Client: The target is an FG-GAP repeat protein from Streptomyces, possibly just one domain of it, and the binder is a 65-residue minibinder.

Target sequence: MSGDYNADGKDDVAVLYNGGTSADGKFVSSLYTFASNGTAFSNPRKTWTSSGSFNWNATKPTSADYNGDGKDDVAVLYNRGTSADGTHQSALFTFASDGTDFAAPREVWTSTGSFSWAASQPVSGDFTKDGKGDIGVLYRSGTSADGRRLDSLFTFVSTGTDVKAPVKQWTGSVI

Starting binder: SELEQLVAEARRYNRRSPDLNDESVEQLARYLFAFSGGDLERARARFAELMRRFEQHVERERRAQ

What is the site like?

Consultant: It is a patch of strands and loops. Target Val13, Val15, Tyr17, Tyr32, Phe34 and Phe41 form a largely hydrophobic surface, bordered by polar side chains and exposed backbone. The binder covers it with its second and third helices and the loop around positions 19 to 21. All structures and binding outcomes here are computed, not measured. Each variant is compared with the incumbent, the best design so far.

Client: Take phenylalanine 54 to arginine with glutamate 61 to isoleucine. Binder Phe54 rests against target Tyr17, Tyr32, Phe34 and Pro44, while Glu61 hydrogen-bonds to target Tyr32 and forms a salt bridge with Lys46. Does binding go up, down or stay flat?

Consultant: Sharply down, by prediction, with no reliable bound arrangement. Putting a charge among aromatic rings while removing a salt bridge is probably costly, though the edits cannot be separated.

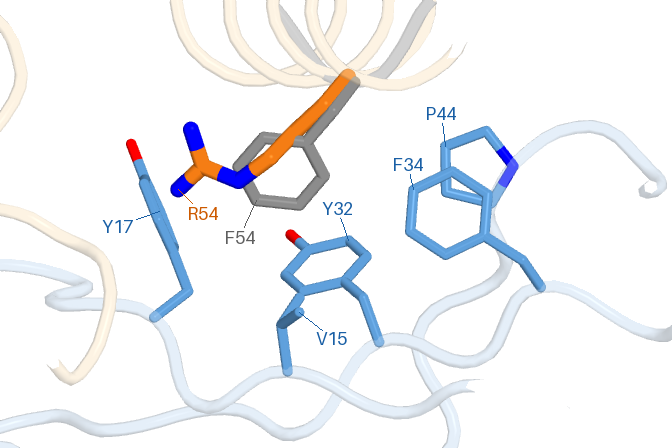
Phenylalanine 54 to arginine, overlaid on the earlier design's pose near target Tyr17, Tyr32 and Phe34, with the old side chain gray, the new one orange and target residues blue. Here and below, any dashes link polar atoms that lie close in one sampled model; only those that persist from model to model count as bonds in the text.

Client: Give me a call on glutamine 27 to phenylalanine plus phenylalanine 35 to tyrosine. Gln27 touches target Met1 and hydrogen-bonds to Pro61's backbone; Phe35 lies against target Gly38, Thr39 and Phe41. Keep, cut or indifferent?

Consultant: Cut; predicted binding is far worse, and the binder's placement is uncertain. Phe27 cannot donate that hydrogen bond, and Tyr35's hydroxyl may fit poorly against the target loop.

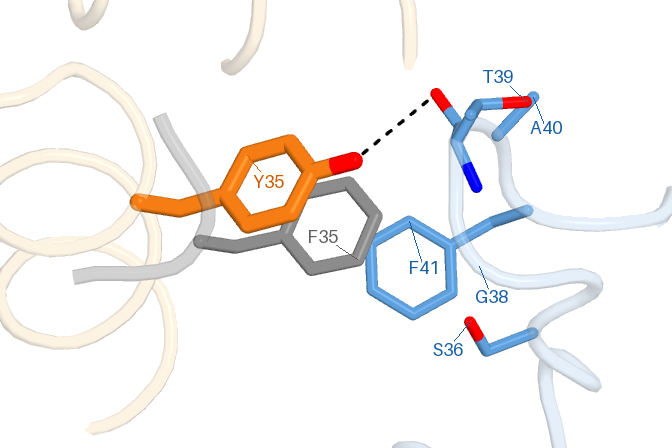
Phenylalanine 35 to tyrosine, beside target Gly38, Thr39 and Phe41.

Client: Binder Asp19 touches target Asn18 and Trp56, hydrogen-bonding to Asn18 through both backbone and side chain. His57 touches target Tyr32 and Pro44. Do aspartate 19 to asparagine and histidine 57 to glutamine bring about stronger binding?

Consultant: Yes, stronger binding is predicted, and this becomes the incumbent. Asn19 keeps the backbone bond and both neighbors but loses the side-chain bond, and Gln57 touches only Pro44. Binder Arg53 gains target Asn43, while Phe54 leaves target Phe34. These contacts do not readily explain the gain.

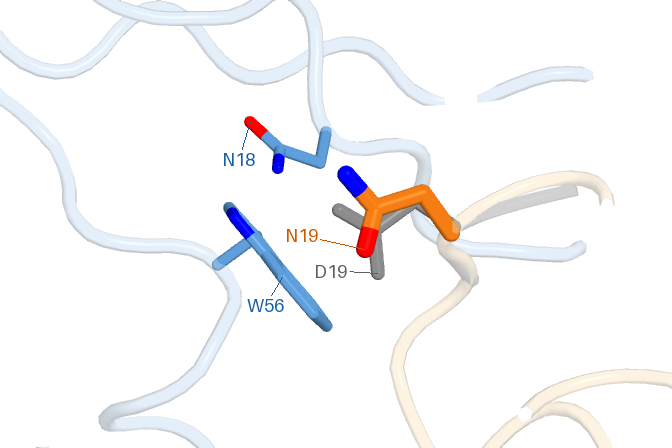
Aspartate 19 to asparagine, beside target Asn18 and Trp56.

Client: Do leucine 20 to histidine and leucine 50 to tyrosine compromise binding? Leu20 sits against target Val15 and Tyr17, and Leu50 against target Phe34 and Phe41.

Consultant: Yes, severely, in the prediction. Tyr50 keeps its neighbors and adds a hydrogen bond to Phe41's backbone, but His20 loses Val15, and binder Asn21 loses its bonds to the backbone of target Trp56 and Thr59. A more polar residue at 20 may unsettle the loop.

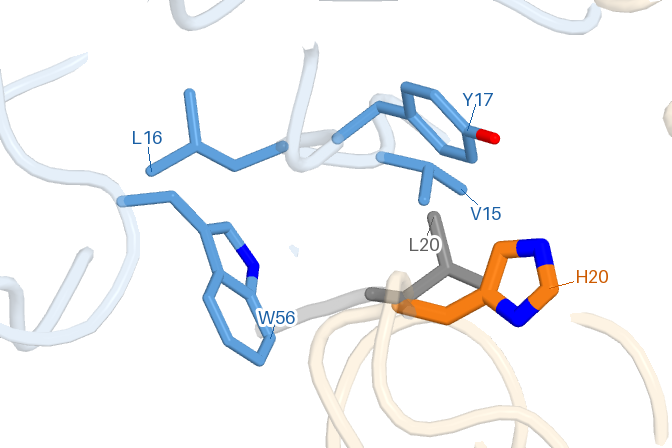
Leucine 20 to histidine, near target Val15 and Tyr17.

Client: Is the variant with phenylalanine 35 to leucine and leucine 50 to asparagine a stronger binder? Both original residues touch target Phe41; Phe35 also reaches Gly38 and Thr39, and Leu50 reaches Phe34.

Consultant: No, it is predicted to be far weaker, without a dependable docked structure. A smaller side chain and a polar one probably leave Phe41 poorly covered.

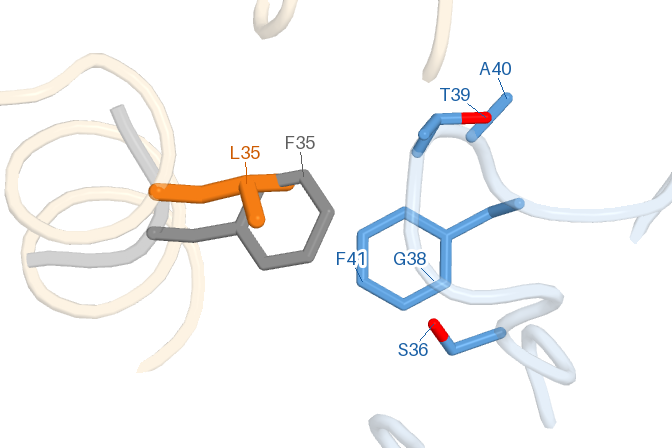
Phenylalanine 35 to leucine, near target Gly38, Thr39 and Phe41.

Client: Is leucine 20 to lysine with phenylalanine 54 to leucine an improvement? In the incumbent, both positions touch target Val15 and Tyr17, and Phe54 also meets Tyr32.

Consultant: No, it is a large predicted step backward, and no convincing complex emerges. Lysine brings charge to a hydrophobic patch just as leucine shrinks the cover over it, which may explain the loss.

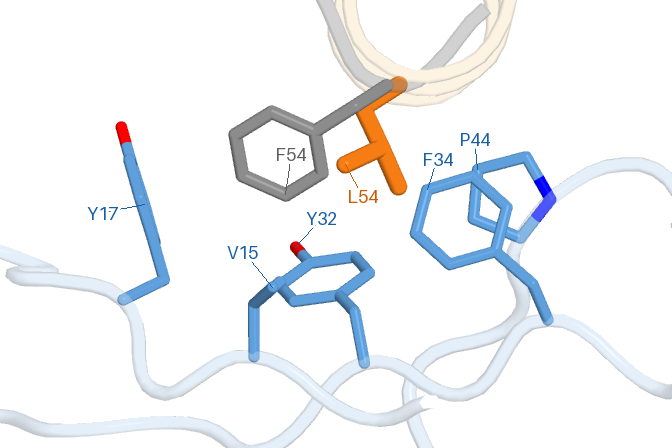
Phenylalanine 54 to leucine, overlaid on the earlier design's pose near target Val15, Tyr17 and Tyr32.

Client: Binder Leu32 touches target Phe41. Arg53 hydrogen-bonds to the backbone of target Phe41 and Ser42 and lies against Asn43. Up, down or flat for leucine 32 to phenylalanine with arginine 53 to valine?

Consultant: Predicted binding is far down, and the pose is unresolved. Valine's side chain cannot make arginine's hydrogen bonds, and a ring at 32 may crowd Phe41.

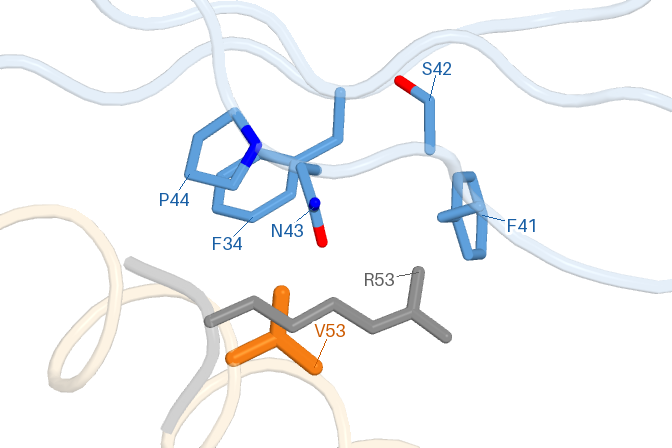
Arginine 53 to valine, near target Phe41, Ser42 and Asn43.

Client: What is your call on glutamine 27 to phenylalanine paired with phenylalanine 54 to leucine? Gln27 meets target Met1 and Pro61's backbone; Phe54 meets target Val15, Tyr17 and Tyr32.

Consultant: Cut; modelled binding worsens. Phe27 touches Met1 and Ser2 but loses the Pro61 bond, and Leu54 trades Val15 for Pro44. Binder Tyr31 also loses its bond to target Asp11's backbone, so weaker anchoring may be responsible. Since this variant still docks, its earlier partners, Tyr35 and Lys20, look more suspect.

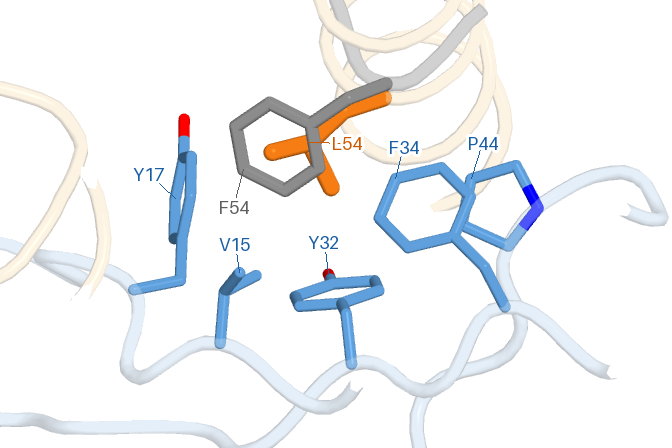
Phenylalanine 54 to leucine, among target Val15, Tyr17, Tyr32 and Pro44.

Client: Does glutamate 23 to tyrosine with arginine 53 to histidine give stronger binding? Glu23 lies against target Lys60 and Pro61, and Arg53 runs along target Phe41, Ser42 and Asn43.

Consultant: No, predicted binding weakens. Tyr23 keeps both neighbors, but His53 hydrogen-bonds to Asn43 in place of the target backbone, probably for lack of reach. Binder Asn21 and Ser24 also lose hydrogen bonds, to target Thr59 and Leu16 respectively.

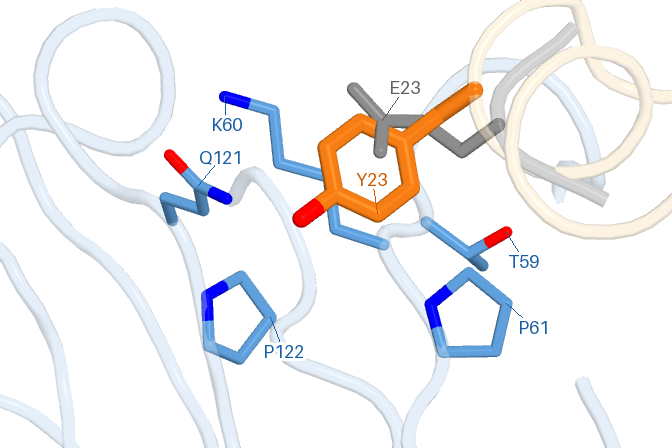
Glutamate 23 to tyrosine, beside target Lys60 and Pro61.

Client: Binder Leu28 touches target Val13. Tyr31 nestles among target Ser2, Asp11, Val13 and Phe41 and hydrogen-bonds to Asp11's backbone. Do leucine 28 to tyrosine and tyrosine 31 to asparagine compromise binding?

Consultant: Yes, the predicted loss is large, with no trustworthy placement. Asparagine is probably too short to replace Tyr31, while tyrosine may be too bulky at 28.

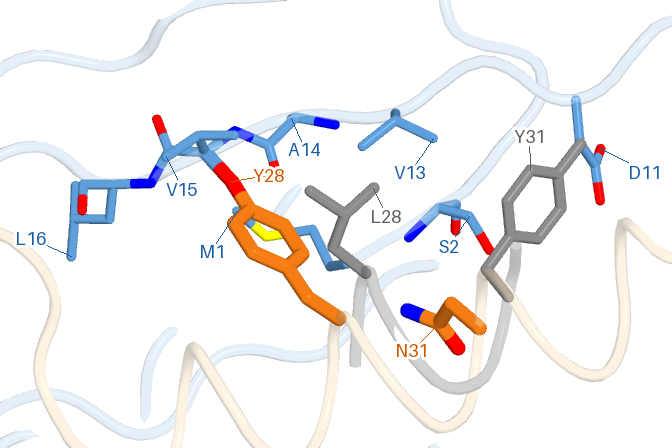
Tyrosine 31 to asparagine and leucine 28 to tyrosine, near target Ser2, Asp11 and Val13.

Client: Do glutamate 23 to asparagine and phenylalanine 35 to tryptophan make a stronger binder? Glu23 touches target Lys60 and Pro61; Phe35 touches target Gly38, Thr39 and Phe41.

Consultant: No, a weaker one is predicted. Asn23 gains a bond to target Thr59's backbone but leaves Pro61, and Trp35 loses Gly38. Binder Tyr31 loses its Asp11 bond and Leu32 comes off target Phe41, suggesting that the larger ring displaces its neighbors.

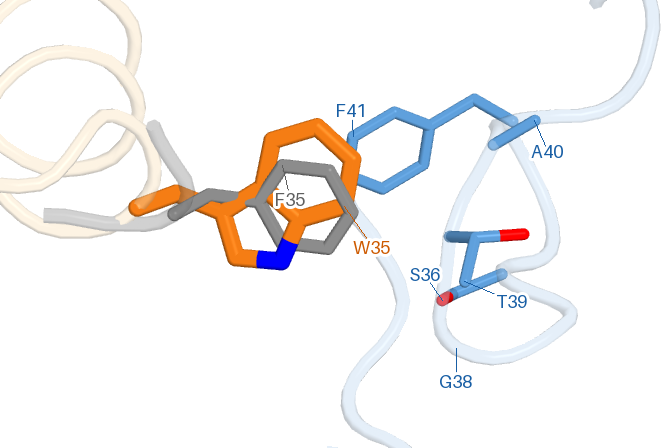
Phenylalanine 35 to tryptophan, beside target Gly38, Thr39 and Phe41.

Client: Is leucine 32 to methionine with phenylalanine 35 to leucine an improvement? Both positions contact target Phe41, and Phe35 extends to Gly38 and Thr39.

Consultant: No, it is a big step backward in the prediction. Both new residues still touch Phe41, but Leu35 reaches neither Gly38 nor Thr39. Phenylalanine's flat ring seems to match this loop better, although Met32 may share the blame.

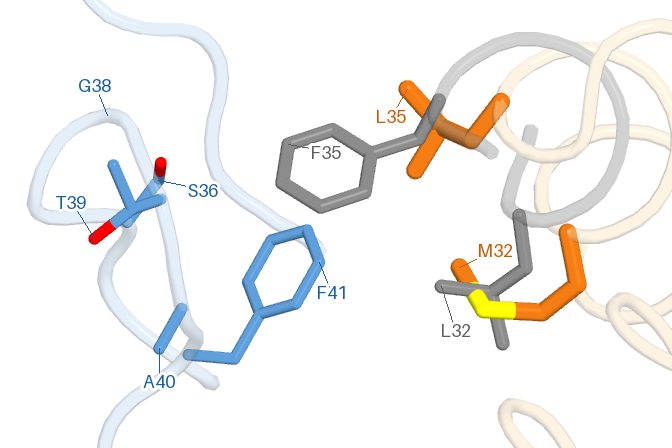
Phenylalanine 35 to leucine and leucine 32 to methionine, near target Gly38, Thr39 and Phe41.

Client: Up, down or flat for leucine 32 to alanine with arginine 46 to histidine? Leu32 leans on target Phe41, and Arg46 hydrogen-bonds to target Thr39's backbone.

Consultant: Down, as computed. Neither replacement keeps a lasting hold on the target, probably because both are shorter. Binder Leu28 picks up target Val15 and Phe34, but Gln27 and Tyr31 lose their bonds to the target backbone.

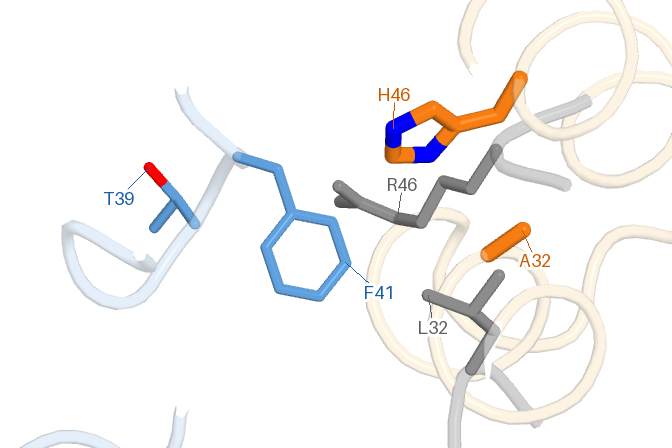
Leucine 32 to alanine and arginine 46 to histidine, near target Thr39 and Phe41.

Client: Give me a call on leucine 28 to alanine with alanine 34 to serine. Leu28 touches target Val13, while binder Ala34 has no consistent target contact.

Consultant: Keep; predicted binding improves greatly, making this the incumbent. Ala28 only grazes target Met1 and Val13, and Ser34 has no consistent contact either. However, binder Glu23 now hydrogen-bonds to target Gln121, and Ser24 makes a backbone-to-backbone bond with target Met1. Less bulk at 28 may let the helix settle closer, though Ser34 could contribute.

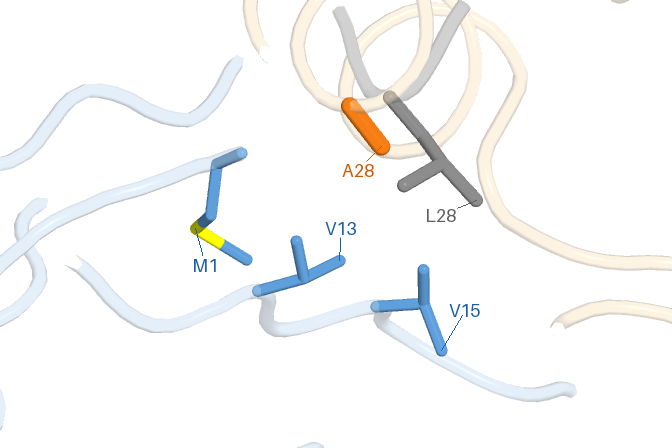
Leucine 28 to alanine, near target Met1, Val13 and Val15.

Client: Do alanine 28 to phenylalanine and leucine 50 to phenylalanine strengthen binding? Ala28 brushes target Met1 and Val13; Leu50 now touches target Val13, Phe34 and Phe41.

Consultant: No, predicted binding weakens drastically, and no credible pose remains. The new rings probably overfill the space around Val13.

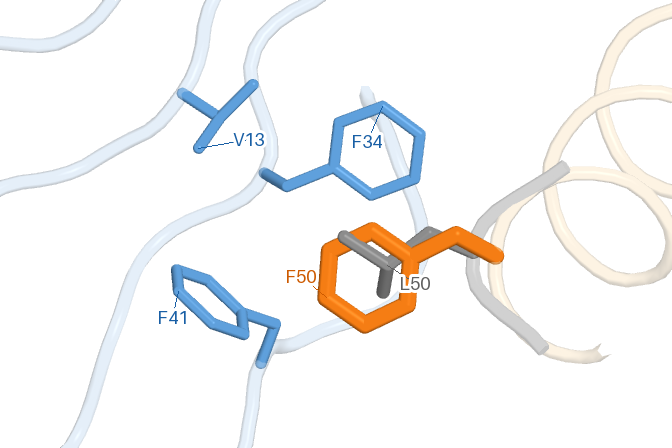
Leucine 50 to phenylalanine, among target Val13, Phe34 and Phe41.

Client: Does leucine 20 to phenylalanine with glutamate 61 to glutamine compromise binding? Leu20 touches target Val15 and Tyr17; Glu61 engages target Tyr32 and Lys46.

Consultant: Yes, it is expected to. Phe20 adds contact with target Leu16, but binder Phe54 loses Val15. Gln61 keeps the hydrogen bond to Tyr32 without lying against it, and the Lys46 salt bridge is gone. Crowding at 20 or the missing charge could account for the drop.

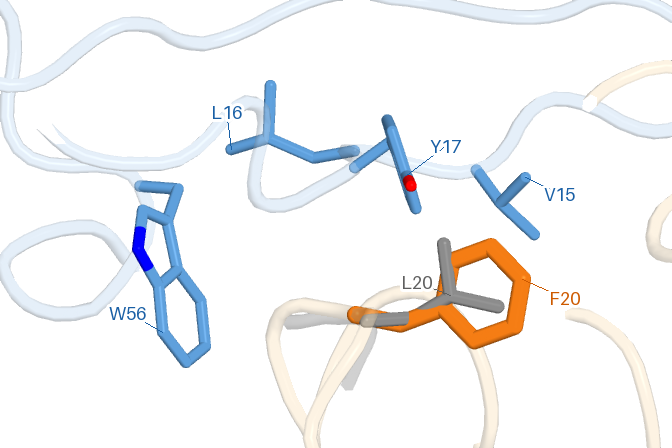
Leucine 20 to phenylalanine, near target Val15, Leu16 and Tyr17.

Client: Is the variant with leucine 20 to tyrosine and glutamate 23 to glutamine stronger? Leu20 covers target Val15 and Tyr17, while Glu23 touches target Lys60 and Pro61 and bonds to Gln121.

Consultant: No, weaker by prediction. Both replacements keep those contacts, so contacts alone do not explain it. Removing a negative charge near Lys60, or fitting a ring at 20, may carry a cost.

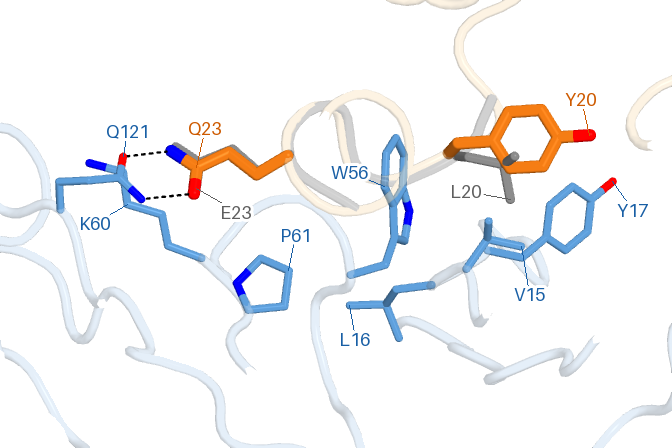
Glutamate 23 to glutamine and leucine 20 to tyrosine, near target Val15, Tyr17, Lys60 and Gln121.

Client: Is alanine 28 to leucine with tyrosine 31 to phenylalanine an improvement? Ala28 skims target Met1 and Val13; Tyr31 touches target Ser2, Asp11, Val13 and Phe41 and bonds to Asp11's backbone.

Consultant: No, it is a predicted step backward. Phe31 keeps its neighbors but lacks the hydroxyl for that bond. Leu28 presses against Val13 again, and the bonds from binder Glu23 to target Gln121 and from Ser24 to Met1 disappear. That supports the idea that a small residue at 28 permits them.

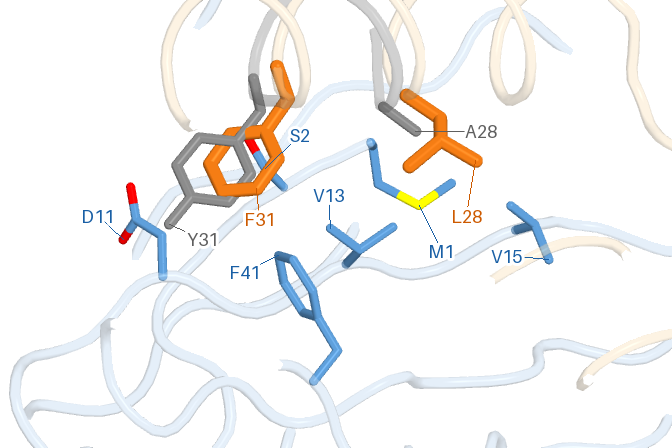
Tyrosine 31 to phenylalanine and alanine 28 to leucine, near target Met1, Asp11 and Val13.

Client: Up, down or flat for asparagine 19 to leucine with leucine 32 to proline? Asn19 pairs its backbone with target Asn18 and touches Trp56; Leu32 contacts target Phe41.

Consultant: Steeply down in the prediction, with no well-defined complex. Proline probably disrupts the second helix, so this says little about leucine at 19.

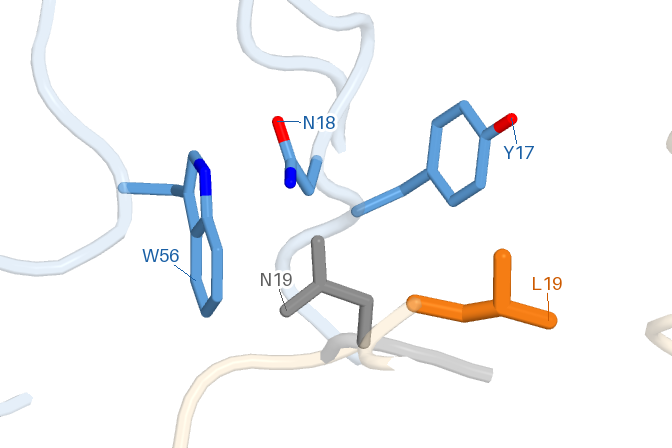
Asparagine 19 to leucine, near target Asn18 and Trp56.

Client: Which design is best overall?

Consultant: The one carrying aspartate 19 to asparagine, histidine 57 to glutamine, leucine 28 to alanine and alanine 34 to serine. It is predicted to bind far better than the start, with a confidently modelled interface.

Final binder: SELEQLVAEARRYNRRSPNLNDESVEQAARYLFSFSGGDLERARARFAELMRRFEQQVERERRAQ

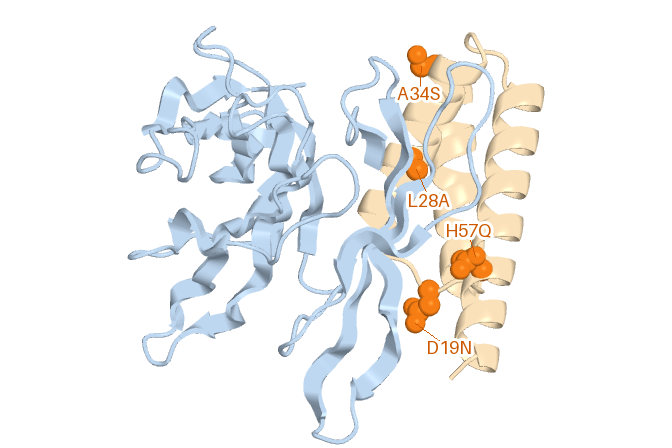
The whole final complex, with the target pale blue, the binder pale orange and side chains that differ from the start as orange spheres.

Client: What does this target want from a binder?

Consultant: The predictions favor closely fitted hydrophobic side chains, with the caution that every edit came paired. Binder Leu20 and Phe54 cover target Val15 and Tyr17, while Leu32, Phe35 and Leu50 surround target Phe41. Tyr31 supplies both a ring and a hydroxyl for target Asp11's backbone, and a small residue at 28 appears to let that helix seat well.

Around the rim, they favor long arginines at 46 and 53 to reach the target backbone, Glu61 opposite target Lys46, and Glu23 near target Lys60 and Gln121. Asn19, Asn21, Ser24 and Gln27 hold further hydrogen bonds to the target. They argue against charged or polar replacements at 20, 50 and 54, bulk at 28, resizing Phe35, shortening the arginines, and proline within the second helix.